# A nanobody interface on a YCII-related domain

The surface covered by this nanobody combines short stretches of strand with neighbouring loops, placing isoleucines and a proline-glycine-proline segment among acidic side chains. It belongs to a YCII-related domain-containing protein from Actinomycetes.

Target sequence: MAEYFLVTQIPGPAWDESRPRREQDGWDEHATFVDGLVNEGVVVFGGPVGDPDFGPALLVFHAENETEIRRCLAGDPWMETILIIEGIQPWSIWVGTPPG

Starting nanobody: QVQLQQSGGGLVQAGGSLRLSCAASGRTDSIKIIGWFRQAPGKEREFVGGIYLVGDITTYADSVRGRFTISRDDAKATVYLQMNSLKPEDTAVYYCATLTSYLGVKRPEKYDIWGQGTQVTVSS

Here is the predicted structure of the unmutated complex.
């Protein structure tokens, strides 16, 4: 049964601190990959939190479990290099309706 | 407030191994990265390697990659630096340090709390 998850990603060891998010190596490949997850319905929406250039990213997943989320994200060319997963938390939506 | 207690070190012949320990105590919940640095006489402190505490992701300076390994024992709040295939050029005082940001892993000026230092001497 699919559930909602809050997935937080932070700059990893290959993140170039002198350049903003969209100027990191492989931005186009990363963006295309994440768009793919949105098209498959696995990612609902997301983006940078706080500072859009250097802050963490938050993605809302609709998935079966944490293992599936990690498997999906393993295909991202930025994973464990430019970005690393800080946390994956189940999200119980008690008020409002998720977009999409 | 964090305290870092280092242990290990000493004198070893070239090709030998040593393991350094860095035990953290106090207010550790804000620590994101533990870094290892070293300083040889007359030189600036240089990055050796670091560990991101989330996911235990490690990174290393080129001069030690493949020879040094960082690991963590979460139950003991301790980070280790395993140093193998040691060379005379590795002779330095080694420091562990804490970083509360995910940016600046290789930059010593970004680290806030430092261990007391541990001498490593590699004889030829």
């Amino acid at each position: 049964m699919a559930e909602y998850f809050l997935v937080t990603q932070i700059p990893g060891p290959a993140w170039d601190e002198s350049r903003p998010r969209r100027e990191q190596d492989g931005w186009d490949e990363h963006a295309t990959f994440v768009d793919g997850l949105v098209n498959e319905g696995v990612v609902v929406f997301g983006g940078p939190v706080g500072d859009p250039d250097f802050g963490p990213a938050l993605l809302v997943f609709h998935a079966e479990n944490e293992t599936e989320i990690r498997r999906c994200l393993a295909g991202d060319p930025w994973m464990e290099t430019i970005l690393i997963i800080e946390g994956i938390q189940p999200w119980s939506i008690w008020v409002g309706t998720p977009p999409g | 407030q964090v305290q870092l207690q280092q242990s290990g070190g000493g004198l070893v012949q070239a090709g030998g191994s040593l393991r350094l320990s860095c035990a953290a105590s106090g207010r550790t919940d804000s620590i994101k990265i533990i870094g290892w640095f070293r300083q040889a006489p007359g030189k600036e402190r240089e990055f050796v390697g670091g560990i991101y505490l989330v996911g235990d992701i490690t990174t290393y300076a080129d001069s030690v990659r493949g020879r040094f390994t960082i690991s963590r024992d979460d139950a003991k709040a301790t980070v280790y630096l395993q140093m193998n295939s040691l060379k005379p050029e590795d002779t330095a005082v080694y420091y562990c340090a804490t970083l509360t940001s995910y940016l600046g892993v290789k930059r010593p000026e970004k680290y806030d709390i430092w261990g007391q230092g541990t001498q490593v001497t590699v004889s030829s």

All structures here are computer models, and all binding effects are predicted from them rather than measured. Numbering runs sequentially along each chain, without an antibody scheme. Each trial modifies the best design so far, called the current lead, and is compared with it.

## The central contacts of CDR2 and CDR3

Swap in Y52Q and the nanobody ends up a much weaker binder in the prediction. Its Y52, in CDR2, rests against target G12, P13 and I84, whereas the glutamine variant cannot be placed reliably. This nonpolar patch probably suits a broad ring better than a flexible amide.

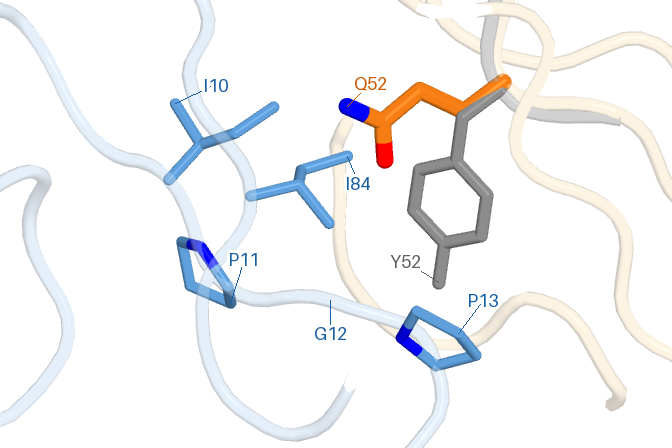
Y52Q, laid onto the earlier pose near target G12, P13 and I84, with the old side chain gray, the new one orange and target residues blue. These views use one predicted model apiece and draw its polar contacts as dashes; the text follows the consensus of the predictions, so the two can differ.

Evaluated next, Y52G greatly hurts predicted binding. Glycine leaves no side chain to cover target G12, P13 and I84, and again no dependable pose emerges. Lost packing is the likely cause, perhaps compounded by a looser backbone.

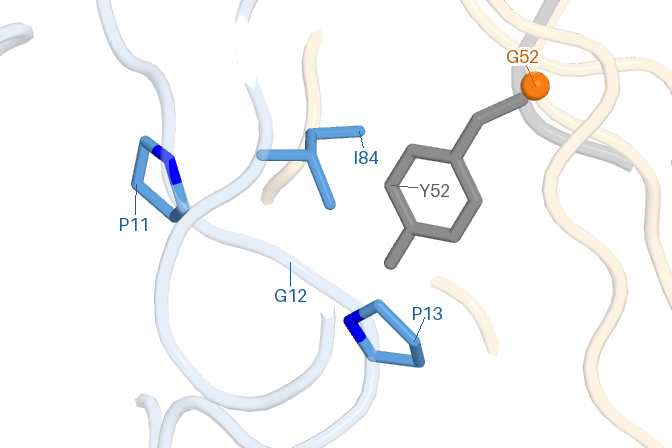
Y52G, laid onto the earlier pose near target G12, P13 and I84.

Carrying Y102L/L103V, the nanobody is expected to bind far more weakly than the current lead. In CDR3, Y102 lies against target I10 and E86 and hydrogen-bonds to the latter, while L103 contacts target P11 and E17. Both substitutions shrink the side chain, but the variant's placement is uncertain and their effects cannot be separated.

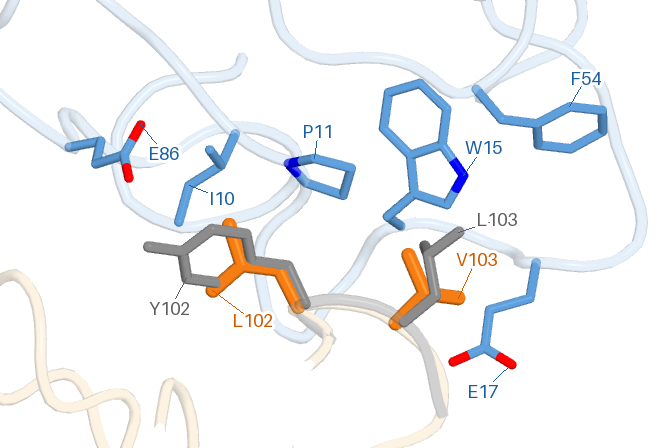
Y102L/L103V, laid onto the earlier pose near target I10, P11, E17 and E86.

## Around the target's glutamates

The substitution I57E probably makes a worse binder. The isoleucine in CDR2 touches target P13, E80 and I84; glutamate keeps only the I84 contact and brings its negative charge close to E80, suggesting repulsion. Elsewhere, binder R107 loses its salt bridge to target E17. New contacts from binder L103 to target F54, and from the backbone of binder V105 to target E17, apparently do not compensate.

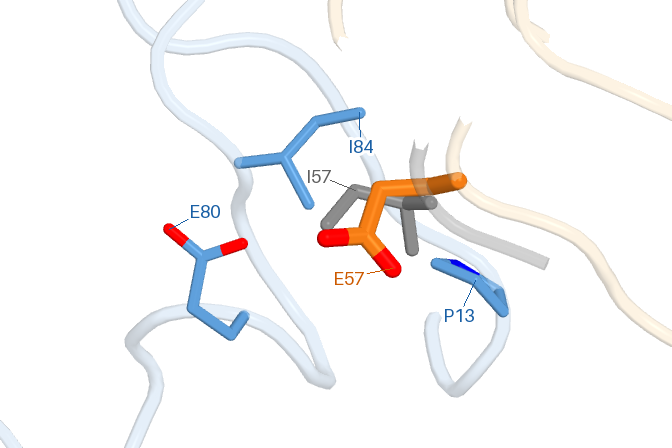
I57E beside target P13, E80 and I84.

The variant Y52F/K110R brings a loss of predicted affinity. Phenylalanine preserves the packing on target G12, P13 and I84, and R110 in CDR3 forms a salt bridge with target E17 where lysine had no lasting contact. These contacts do not explain the loss, and neither substitution is tested alone.

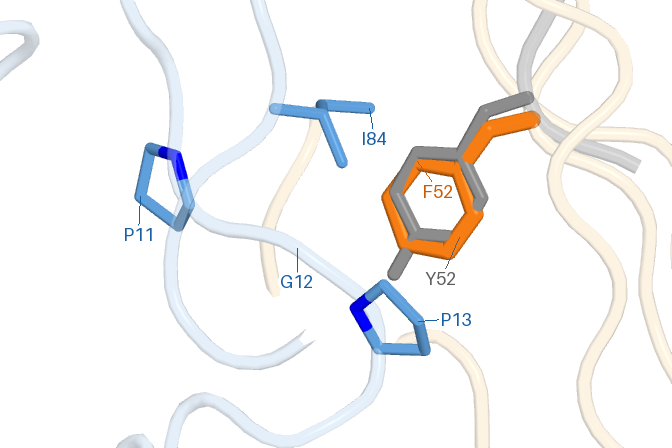
Y52F, from Y52F/K110R, beside target G12, P13 and I84.

With V54T/L103T, the nanobody ends up binding much more weakly in the model. Binder V54, in CDR2, leans on target E86, and L103 on target P11 and E17. The double threonine variant has no trustworthy pose. Added polarity at two packing positions may be responsible, though either substitution could dominate.

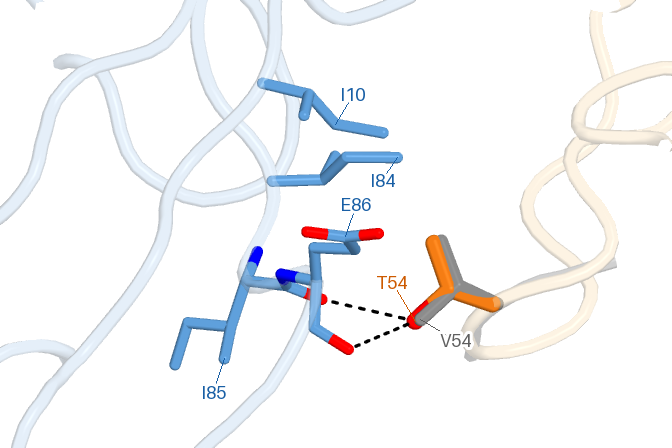
V54T, from V54T/L103T, near target I84, I85 and E86.

## CDR3 along the strands and loops

On evaluation, V105Y helps predicted binding, and it becomes the current lead. The valine in CDR3 only grazes target E17, whereas tyrosine lies against target P13 and hydrogen-bonds to its backbone. Aromatic rings pair well with proline, so this combination of packing and a polar contact plausibly explains the gain.

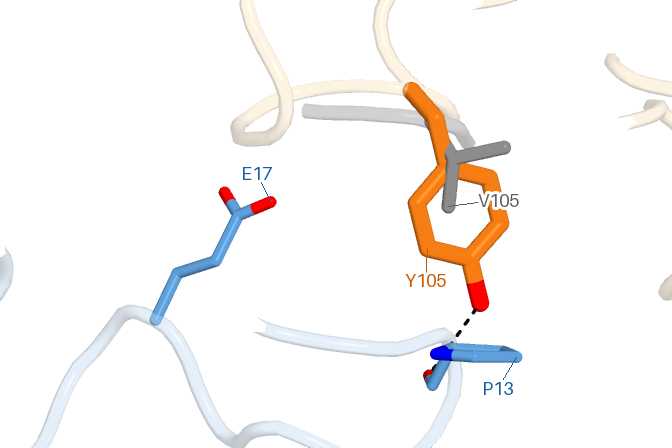
V105Y beside target P13 and E17.

Carrying Y102L, the nanobody is predicted to bind more weakly than the current lead. Leucine still meets target I10 and also touches P56, but gives up both the packing and the hydrogen bond with E86. Hydrophobic contact alone seems insufficient where tyrosine can serve an isoleucine and a carboxylate together.

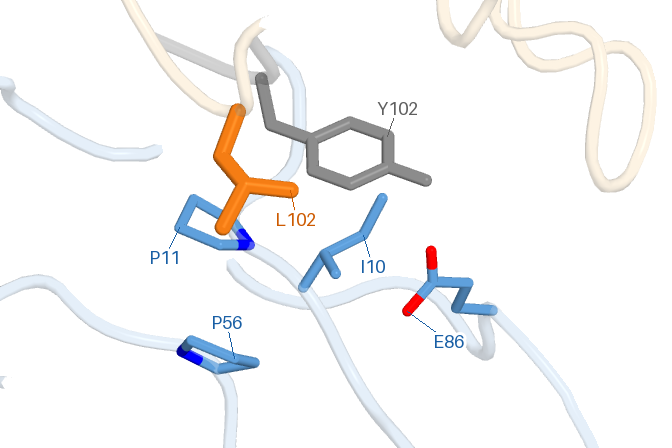
Y102L among target I10, P11, P56 and E86.

The pair I57L/Y102R probably makes a far worse binder. It reshapes the side chain against target P13, E80 and I84 and removes the ring against target I10 and E86. Arginine could in principle pair with E86, but no reliable pose supports this, and the loss cannot be assigned to either substitution.

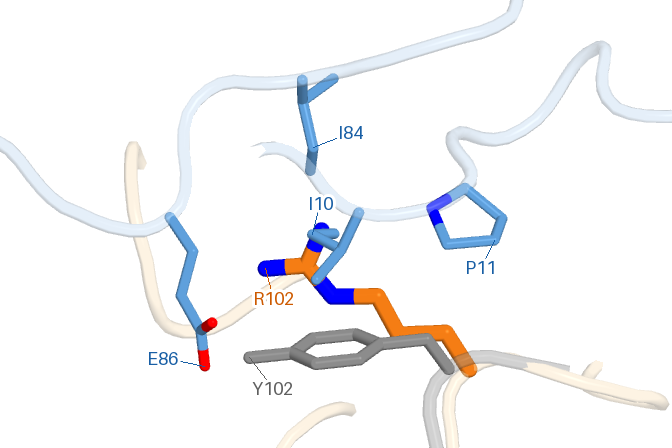
Y102R, from I57L/Y102R, laid onto the earlier pose near target I10 and E86.

The variant L103Y yields a gain in predicted affinity and is carried forward alongside V105Y. Leucine contacts target P11 and E17; tyrosine keeps P11, packs against target F54 and hydrogen-bonds to the F54 backbone. Bridging these two loops appears to outweigh the loss of a salt bridge between binder K32, in CDR1, and target E86.

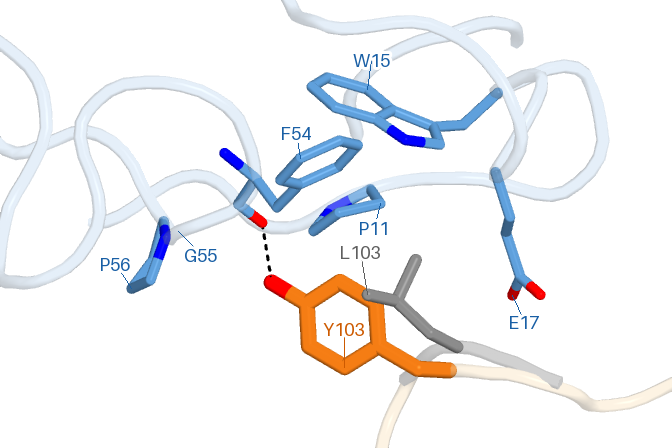
L103Y among target P11, E17 and F54.

## The target's P11–P13 loop

Introduce Y105L and the nanobody ends up a weaker predicted binder. Leucine still rests on target P13 but cannot make tyrosine's hydrogen bond to its backbone. That bond, the flat ring or both probably contribute something an aliphatic side chain cannot.

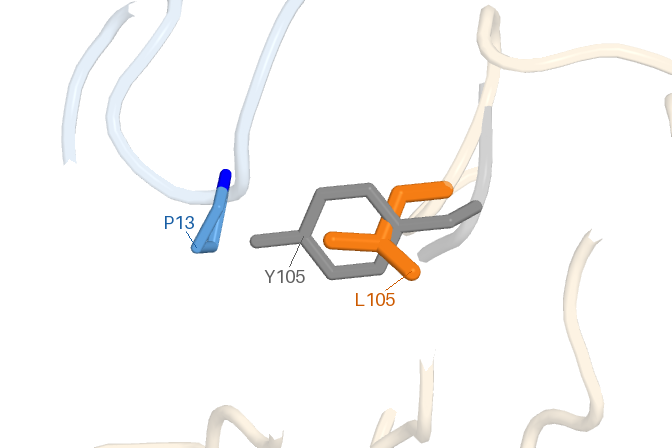
Y105L beside target P13.

When modelled, Y52S hurts binding severely. In the current lead, Y52 covers target I10 as well as G12, P13 and I84, while the serine variant has no credible placement. As with glutamine and glycine, the missing ring is the likely problem, and a small hydroxyl-bearing side chain is no replacement.

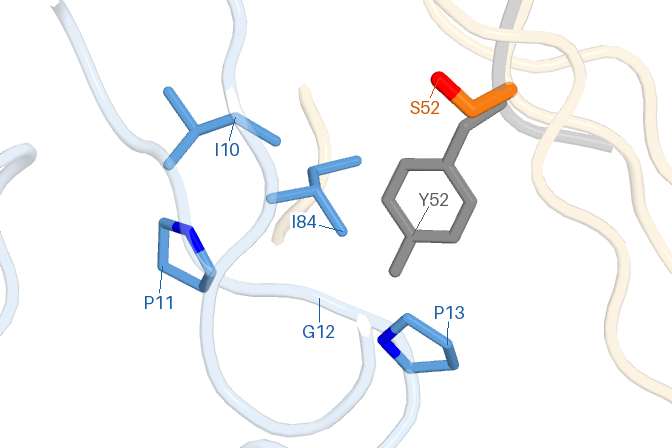
Y52S, laid onto the earlier pose near target I10, G12, P13 and I84.

Carrying Y52W/G104F, the nanobody is predicted to bind more strongly, and both substitutions join the current lead. Tryptophan gives up target I10, retains G12, P13 and I84, and adds a hydrogen bond to the P11 backbone, for which its indole NH is a natural donor. In CDR3, F104 keeps glycine's backbone hydrogen bond to target E17 and adds packing against that residue. The salt bridge from binder K32 to target E86 also returns. Either substitution, or both, could account for the gain.

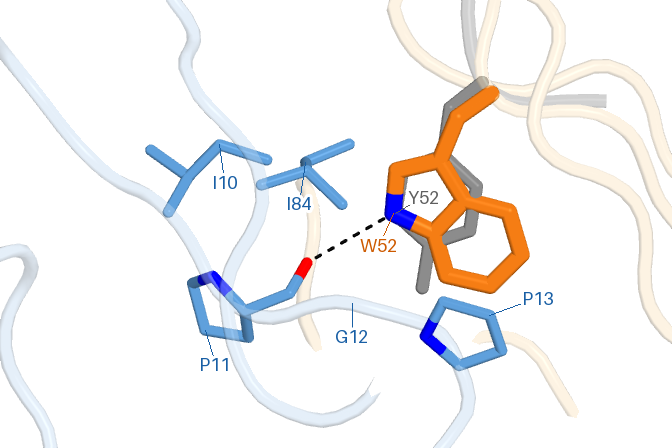
Y52W, from Y52W/G104F, beside target P11, G12, P13 and I84.

## The sites at target E86 and E17

The substitution Y102K probably makes a much worse binder. Tyrosine's contacts with target I10 and E86 give way to a model with no dependable pose. Although lysine complements the glutamate's charge, the results with leucine and lysine together suggest that this site favors a rigid ring bearing a hydrogen-bond donor.

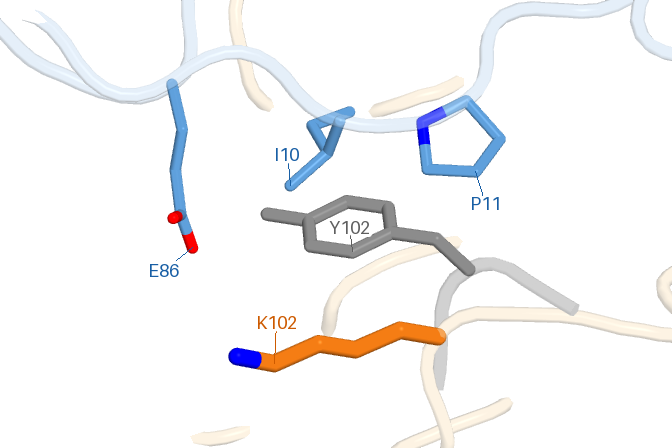
Y102K, laid onto the earlier pose near target I10, P11 and E86.

For F104K, the prediction is a loss of affinity. The backbone hydrogen bond to target E17 survives, lysine adds a salt bridge to it, and binder Y103 now touches E17 too. Phenylalanine's own packing is lost, however. An ion pair competing with water may be worth less here than a ring against the glutamate's carbon chain.

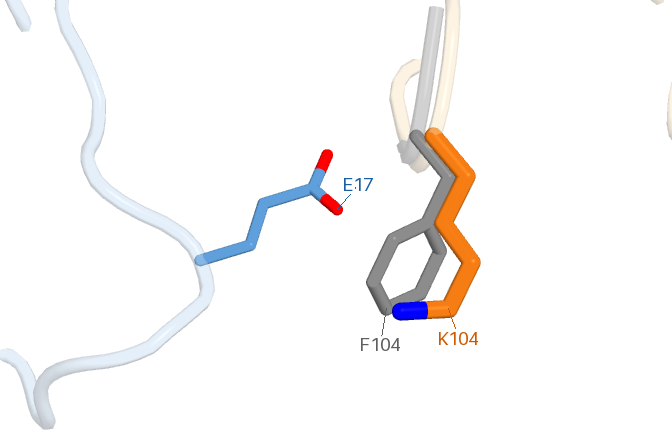
F104K beside target E17.

## The loop contacts and the strand at E86

Swap in Y103S and the expected result is a far weaker binder. Tyrosine sits on target P11 and hydrogen-bonds to the backbone of target F54, whereas serine only brushes P11, E17 and F54. Its hydroxyl presumably lacks the reach, and its short side chain the surface, to engage both loops.

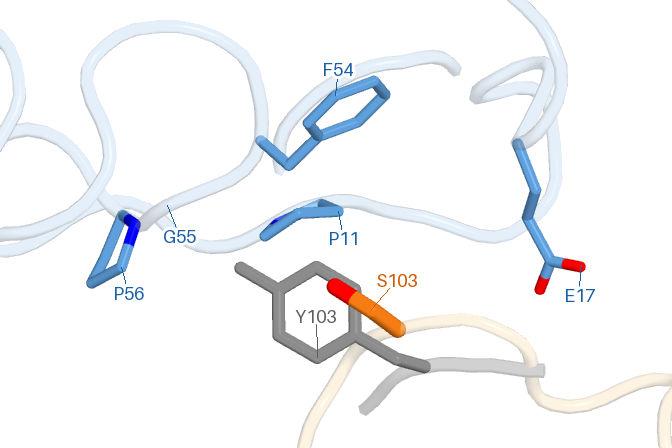
Y103S near target P11, E17 and F54.

Evaluation of Y105A indicates that it hurts predicted binding. Alanine loses both the packing and the backbone hydrogen bond at target P13, leaving only a faint contact with E17. This resembles the original valine and supports the inference that position 105 benefits from reaching the proline.

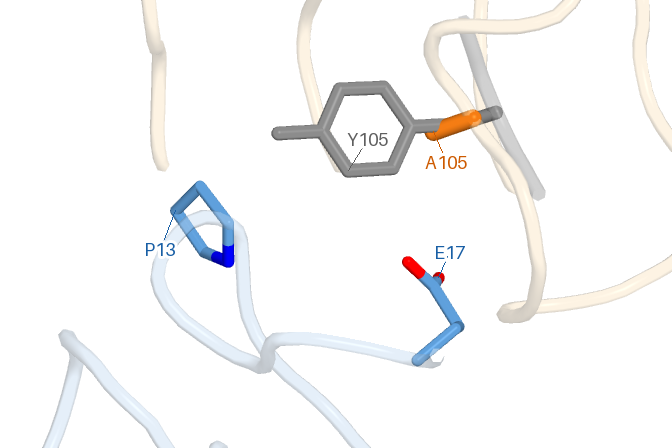
Y105A near target P13 and E17.

Carrying V54Y/F104T, the nanobody is expected to bind far more weakly than the current lead. The pair enlarges the binder side chain against target E86 and removes the ring against target E17, and no reliable pose results. Crowding at the first site or lost packing at the second could contribute, but the trial cannot distinguish them.

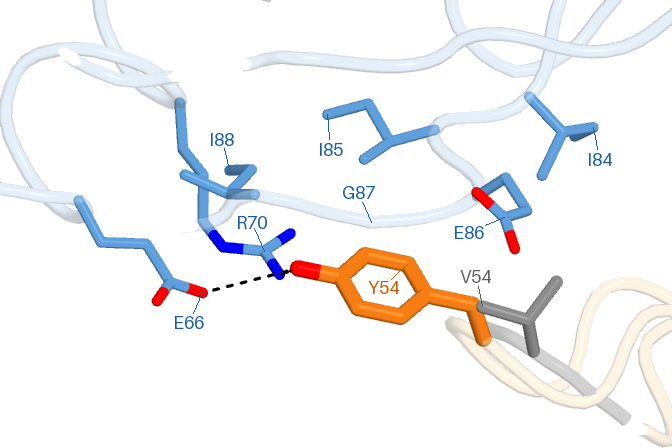
V54Y, from V54Y/F104T, near target I84, I85 and E86.

## The assembled interface

The best design overall carries Y52W/L103Y/G104F/V105Y. It is predicted to bind far better than the starting nanobody, and its interface is modelled with confidence.

Final nanobody: QVQLQQSGGGLVQAGGSLRLSCAASGRTDSIKIIGWFRQAPGKEREFVGGIWLVGDITTYADSVRGRFTISRDDAKATVYLQMNSLKPEDTAVYYCATLTSYYFYKRPEKYDIWGQGTQVTVSS

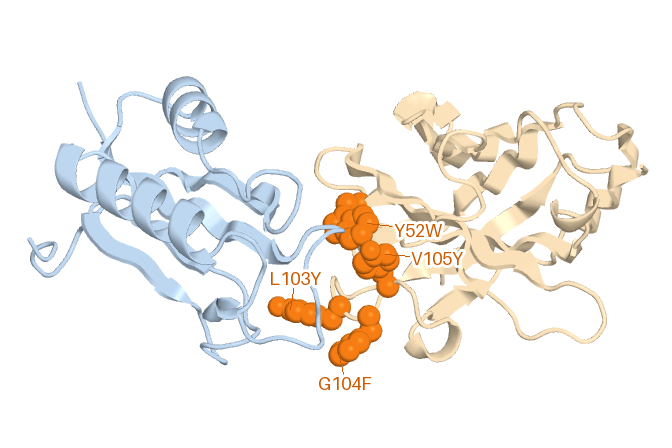
The final complex, with the target pale blue, the binder pale orange and side chains that differ from the start as orange spheres.

The predictions favor aromatic side chains that cover this surface while also forming hydrogen bonds. In CDR2, position 52 calls for a large ring over target G12, P13 and I84, with tryptophan also bonding to the P11 backbone. In CDR3, tyrosine is preferred at 102 for target I10 and E86, at 103 for target P11 and the F54 backbone, and at 105 for target P13. Phenylalanine at 104 fares better than lysine against target E17, although its advantage over glycine, like that of tryptophan over tyrosine at 52, is never isolated. Binder V54, I57 and T59 supply supporting packing, and K32 pairs with target E86.

The same predictions argue against small or flexible polar residues at binder position 52, serine at 103, aliphatic replacements for the tyrosines at 102 and 105, and an acid at 57 beside target E80. They also discourage trading a ring for a positive charge simply because a glutamate is near: at both 102 and 104, the aromatic residue is computed to bind better than lysine.